Shaping a nanobody against the PhnB protein of Gracilibacillus

The target was the PhnB protein of Gracilibacillus, possibly a single domain of it, and the binder was a nanobody of 117 residues.

Target sequence: MRITPYISFDGKCEEAFLEYQRIFGGKIVTMLKYRDSPMVKEVDPDSHNRIIHASLQINDFILAGADTLHGNYKKPQGVFVILNFPEQLTAKKVFDSLSDGGEVLLPFEETFWSTGYGILVDRFGVPWKINCD

Starting nanobody: QVQLVESGGGLVQAGDSLRLSCAASGRTDGILLAGWFRQAPGKERERVASIHIFLGDTDYADSVKGRFTISRDNAKRTLYLQMNTLKPEDTAVYYCAAFDIGGNLYWGQGTQVTVSS

Predicted starting complex, target first:
Amino acid sequence: MRITPYISFDGKCEEAFLEYQRIFGGKIVTMLKYRDSPMVKEVDPDSHNRIIHASLQINDFILAGADTLHGNYKKPQGVFVILNFPEQLTAKKVFDSLSDGGEVLLPFEETFWSTGYGILVDRFGVPWKINCD
Amino acid sequence: QVQLVESGGGLVQAGDSLRLSCAASGRTDGILLAGWFRQAPGKERERVASIHIFLGDTDYADSVKGRFTISRDNAKRTLYLQMNTLKPEDTAVYYCAAFDIGGNLYWGQGTQVTVSS
């Protein structure tokens, strides 16, 4: 059994996954656009660069996502992707990078139960929790 | 290695309804998009409807909007096309199609739909 976060975007999936690769490392395994599929070539031309499916592999984990069509996008709510780090400096760098252009909900700081913890929504609307233990 | 088999075609009168089915078998876990196409005699194959497997987003050709509905039953690995208020212009061979994560496109053999006036 494997759990994979699958995240929706409103036309920003490619930009988001390139940024996540820059921040987390890893390999983009899939990045398929609507223009790459012959069965959907009649899709609205403004949608040709939208992503059918993207995946980023980070060690043994996969992050995946796609762009919605026809105004179906809804900002993620009520869920977070949690990143856990063994080292505080690494966690802080990731927190700062992800929060650039986004919103910090809880600053990354030491707590009584964690050597570093923070909560953010990135500039693509994706909510993250960064934890160091 | 995806096989698609359409069924449910036939001869109907204008104004009738018909439901097409597309049974999928083989390695279906990598399918990203599925849809229905049609080809009338002497015309190019055209997209009728499509669905994004993970997001559930649907898209329809203008000529069928409001009359046709694409749906799926994941447990049966089956794609459906509900065709209501059929017109003679809907007469065509209807094909099921799937596009997978490897960039491969699969087609069924088609089912004939004939709508008499």

Residues are numbered sequentially along each chain, not by an antibody scheme. The site on the target included strand residues such as Y6, S8, L32, I52, H53 and A66, helical Y34 and D36, a loop bearing S37, P38, M39 and E42, and another running from T68 to N72. All structures and binding effects described here were computed and would need confirming by experiment. Each step made one or more substitutions in the template, the best design up to that point, and was compared with it.

The first step was D100N, in CDR3, where the aspartate only grazed target L32. Binding was predicted to hold. Asparagine made the same faint contact, suggesting that the charge mattered little here. The template was unchanged.

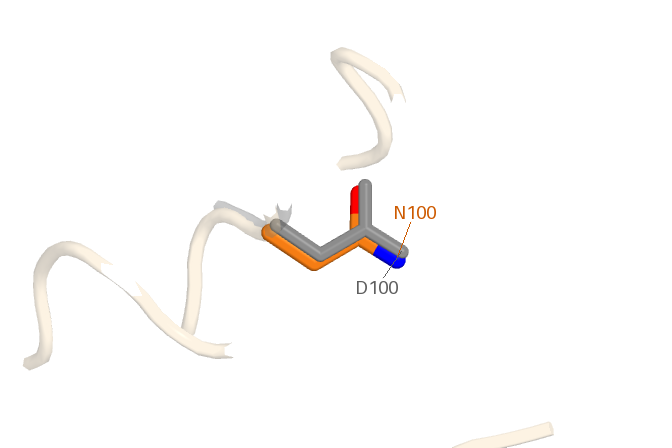
D100N, with no target residue near enough to draw; close-ups show old side chains in gray, new ones in orange and target residues in blue. Only one of the repeated predictions is pictured each time, with dashes for its possible hydrogen bonds; only those that persist from model to model count as bonds in the text.

Next came F99W, replacing a CDR3 phenylalanine that lay against target S37, M39 and I52. As a result, predicted affinity decreased. Tryptophan reached target D36 and P38 but left M39, and binder D57 lost its hydrogen bonds to target L69 and N72. The larger ring may have shifted the nanobody on the site, so F99 stayed.

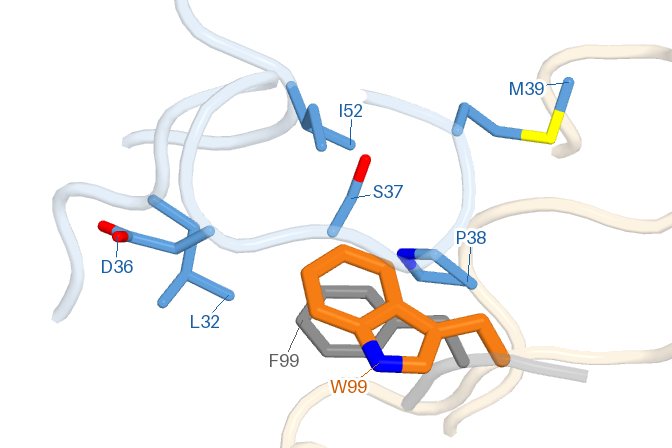
F99W with target D36, S37, P38, M39 and I52.

L33Y/F99N/I101L altered F99 together with L33 of CDR1, which touched target Y34, M39, V40 and I52, and I101 of CDR3, which touched target H53. The combination was predicted to disfavor binding strongly. No reliable bound arrangement emerged. Adding bulk and polarity to a largely hydrophobic patch was a plausible cause, although no single substitution could be blamed. The set was discarded.

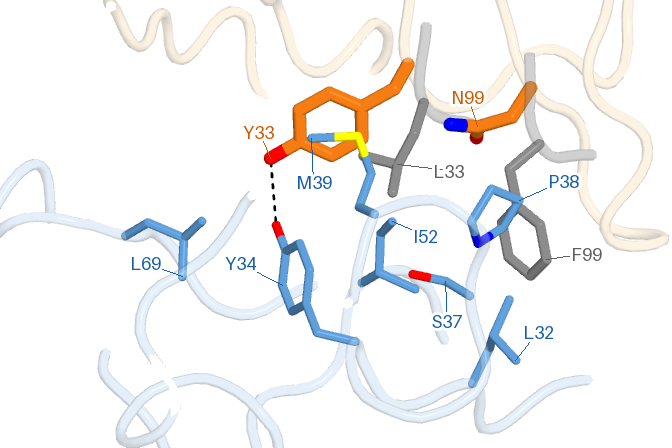
L33Y and F99N with target Y34, S37, M39 and I52.

F54H/F99L changed the CDR2 ring resting on target Y6 and the CDR3 ring beside target S37, M39 and I52. With both in place, modelled binding was about the same as for the template. Histidine still met Y6, while leucine touched target P38 and I52. Neither phenylalanine seemed indispensable, but the pair was not adopted.

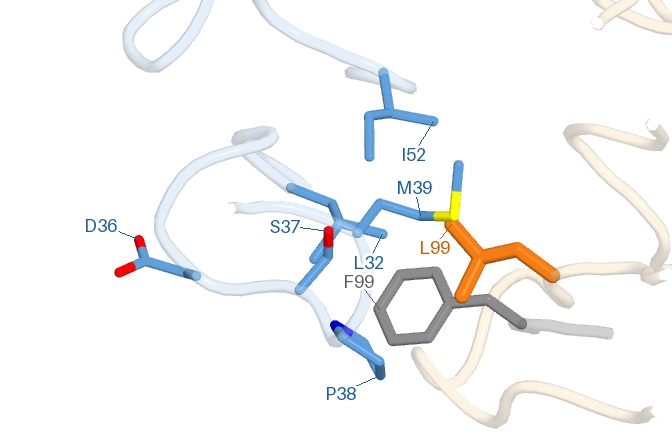
F99L with target S37, P38, M39 and I52.

L33V shortened the CDR1 leucine that contacted target Y34, M39, V40 and I52. Predicted binding worsened. Valine merely brushed M39 and I52, and new hydrogen bonds between binder R47 and target E42 did not compensate. Valine is hydrophobic too, but it probably lacked the reach to fill this space. Leucine was retained.

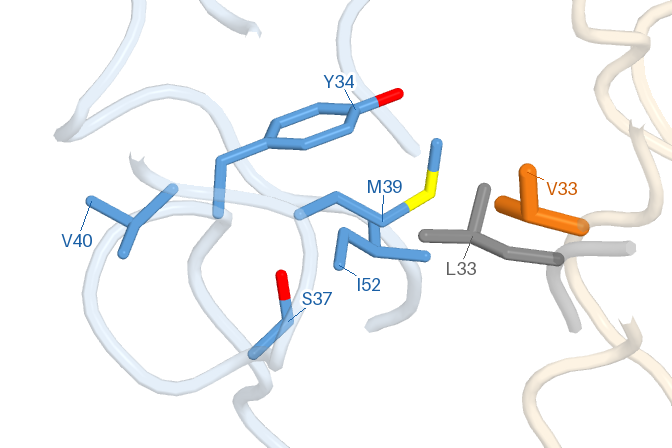
L33V with target Y34, M39, V40 and I52.

D57R/D59G removed two CDR2 aspartates. D57 had hydrogen-bonded to target N72 and the backbone of L69, and D59 to target H70. Computed affinity fell sharply, and the nanobody could no longer be placed with confidence. A long, positive arginine may have suited this loop poorly, or glycine may have loosened the binder's backbone. Both aspartates stayed.

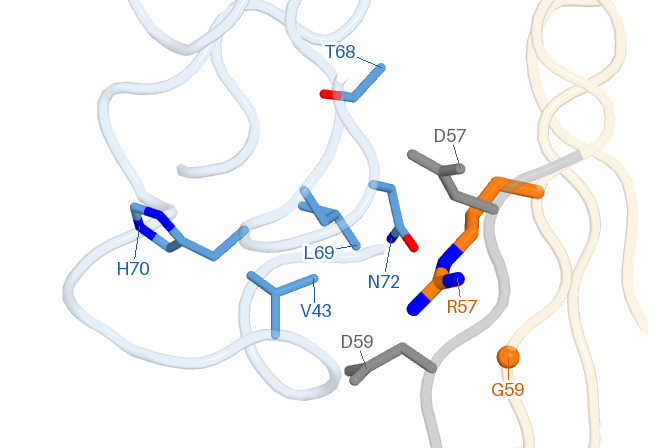
D57R and D59G with target T68, L69, H70 and N72.

F54H/G103M/L105M combined the exchange beside target Y6 with two in CDR3, where G103 had no steady contact and L105 lay against target P38 and M39. The set was predicted to favor binding. H54 and M105 kept their predecessors' partners, while M103 reached target L32. Framework residues F37 and R47 also engaged target E42, although they had done so with F54H/F99L to no net benefit. The added nonpolar surface at position 103 was a likely contributor, though it was not tested alone. This design became the template.

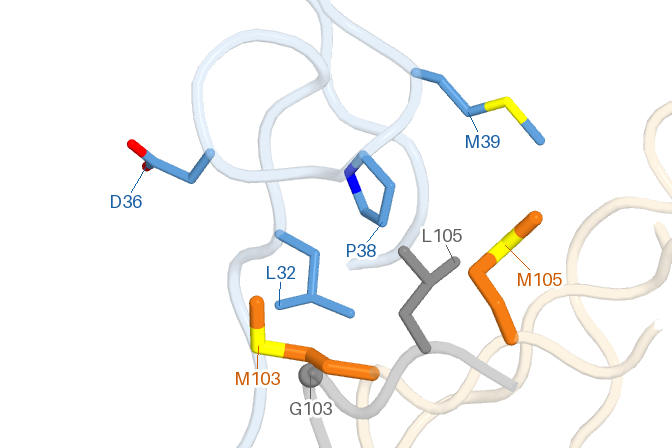
G103M and L105M with target L32, D36, P38 and M39.

L55T/D57L/T58N followed in CDR2. In the template, L55 nestled against target Y6, S8, A66 and T68, D57 contacted target T68, L69 and N72, and the backbone of T58 bonded to N72. With these substitutions, modelled binding was weaker. Threonine scarcely reached Y6 and S8, and L57 lacked the hydrogen bond to L69, while N58 preserved the backbone bond. Lost packing at position 55 offered a likely explanation, and the template stood.

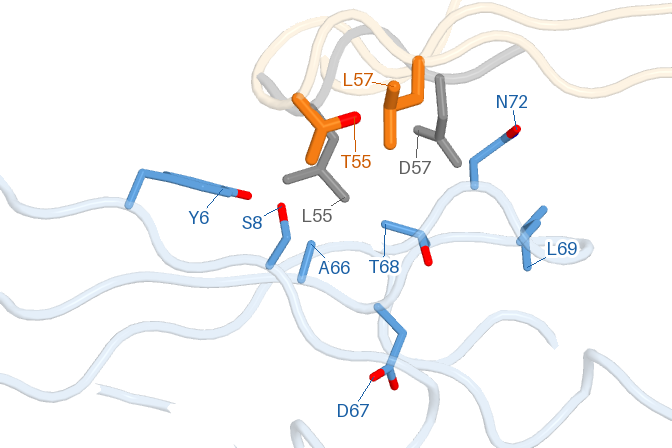
L55T and D57L with target Y6, S8, A66, T68, L69 and N72.

L32M/L55H replaced that same CDR2 leucine and the CDR1 leucine lying on target I52 and H53. Binding was predicted to worsen. Methionine kept both partners, but histidine traded the packing at position 55 for a hydrogen bond to the backbone of target D67, and the framework contacts with target E42 disappeared. A polar bond was apparently poor compensation for a well-fitted leucine, though methionine may have shared the cost. Neither was kept.

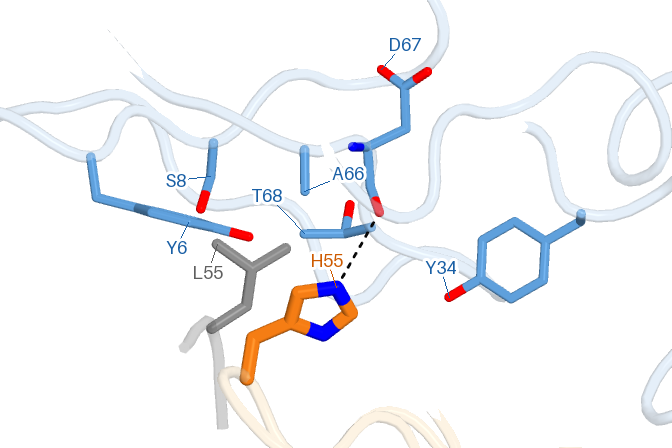
L55H with target Y6, S8, A66, D67 and T68.

In L33Y/H52K, the CDR1 leucine had touched target I52, and the CDR2 histidine had rested on target Y6 and A66 while bonding to the backbone of I52. Expected affinity dropped greatly. Tyrosine met target M39 instead, and lysine turned to target D67 and L69. Binder D59 also lost target H70, and binder I101 lost target H53. Both new residues had left I52, which suggested that the middle of the interface was disrupted. The pair was rejected.

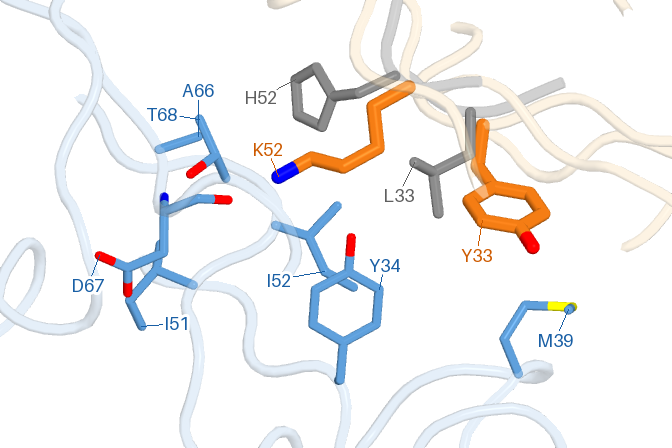
L33Y and H52K with target Y34, M39, I52, A66 and D67.

G30T/G56D replaced glycines in CDR1 and CDR2, neither of which touched the target steadily. The pair was predicted to favor binding. The new residues made no steady contact either, although binder D57 regained a hydrogen bond to target N72. Direct contacts thus explained little. Replacing glycine restricts a backbone, which may have steadied the loops. Both substitutions entered the template.

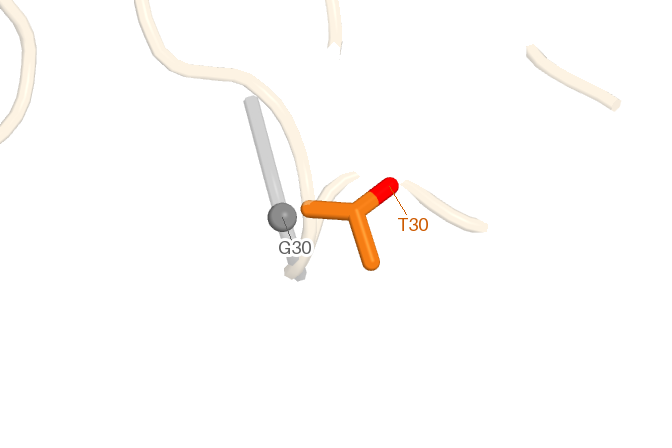
G30T, with no target residue near enough to draw.

L32M/D59T/M103L changed residues that touched, respectively, target I52 and H53, target L69, and target L32 and S37. With these in place, predicted binding was weaker than for the template. M32 and T59 kept the same partners, but L103 lost S37, and binder R47 lost a backbone hydrogen bond to target E42. Leucine's shorter reach at position 103 may have mattered, but such modest changes did not identify a cause. The template remained.

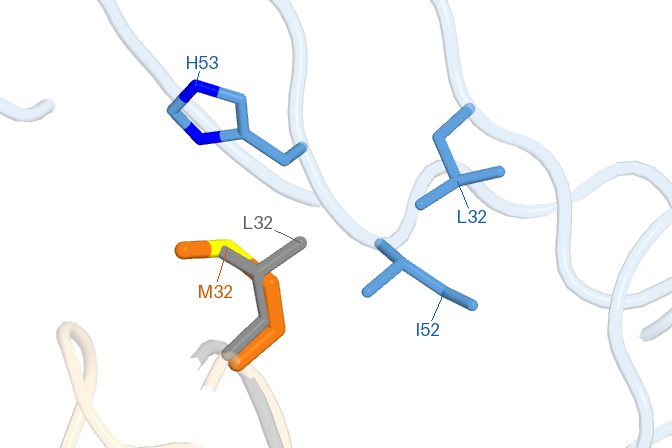
L32M with target L32, I52 and H53.

D57F/D59S returned to the CDR2 aspartates. D57 then touched target T68 and bonded to L69 and N72, while D59 rested on L69. Predicted binding held. Phenylalanine lay across T68, L69 and N72, and serine only skimmed L69. Packing could apparently stand in for the hydrogen bonds, so the collapse with D57R/D59G probably reflected the particular replacements more than a need for negative charge. The pair was not carried forward.

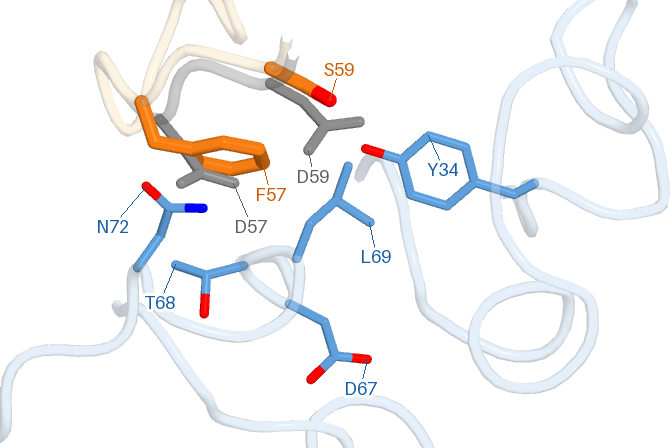
D57F and D59S with target T68, L69 and N72.

F99L was then made alone, with the phenylalanine contacting target S37, P38 and I52. As a result, computed affinity increased. Leucine itself touched only P38, but binder M103 spread onto target D36 and I52, and framework R45 formed a salt bridge with target E42 as R47 gave up some contact there. The smaller side chain probably made room for M103, which had been glycine when F54H/F99L brought no gain. The substitution joined the template.

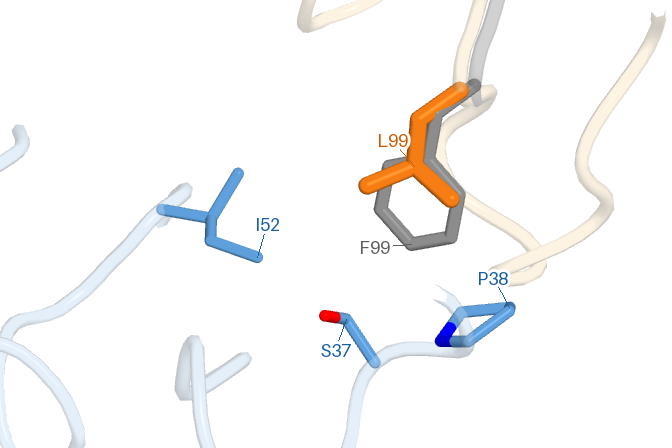
F99L with target S37, P38 and I52.

L32G removed the CDR1 side chain resting on target I52 and H53. It was predicted to disfavor binding severely. Glycine made no steady contact, and binder L33 and M103 both lost target I52. The leucine therefore appeared to support its neighbors as well as supplying its own packing, and it was retained.

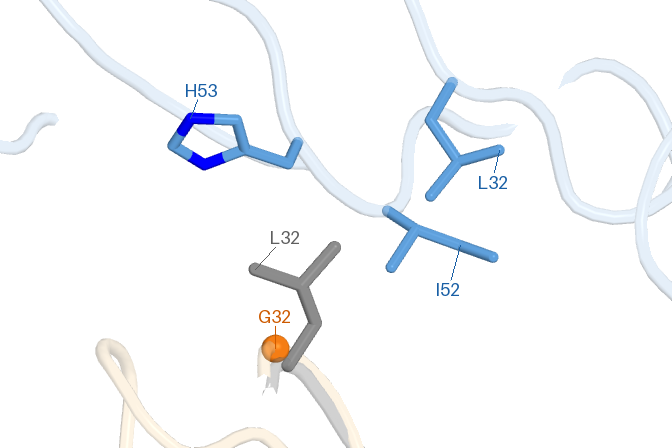
L32G with target L32, I52 and H53.

The best design overall carried G30T/F54H/G56D/F99L/G103M/L105M and was predicted to bind far better than the starting nanobody, with a confidently modelled interface.

Final nanobody: QVQLVESGGGLVQAGDSLRLSCAASGRTDTILLAGWFRQAPGKERERVASIHIHLDDTDYADSVKGRFTISRDNAKRTLYLQMNTLKPEDTAVYYCAALDIGMNMYWGQGTQVTVSS

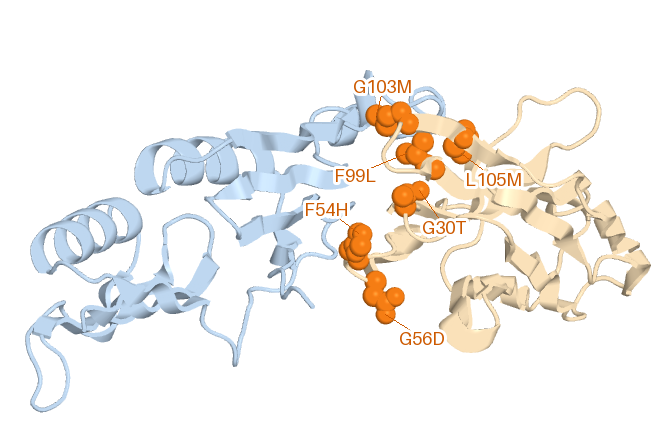
The final complex, with the target in pale blue, the binder in pale orange and side chains that differ from the start as orange spheres.

The predictions favored a close hydrophobic fit around target I52 and H53, supplied by binder L32, L33 and I101, with H52 bonding to the target backbone. Beside target Y6 and A66, they favored leucine at binder position 55 and accepted either ring tried at 54. Along target D36 to M39, the preferred arrangement was a compact leucine at 99 with flexible methionines at 103 and 105. Framework arginines complemented target E42, while the loop from target T68 to N72 accepted either the aspartates at 57 and 59 or phenylalanine paired with serine. Threonine at 30 and aspartate at 56 were favored together over glycines.

The predictions argued against glycine at binder position 32, valine at 33 and tryptophan at 99. On the less direct evidence of combined substitutions, they also disfavored methionine at 32, tyrosine at 33, lysine at 52, polar residues at 55, and arginine at 57 paired with glycine at 59.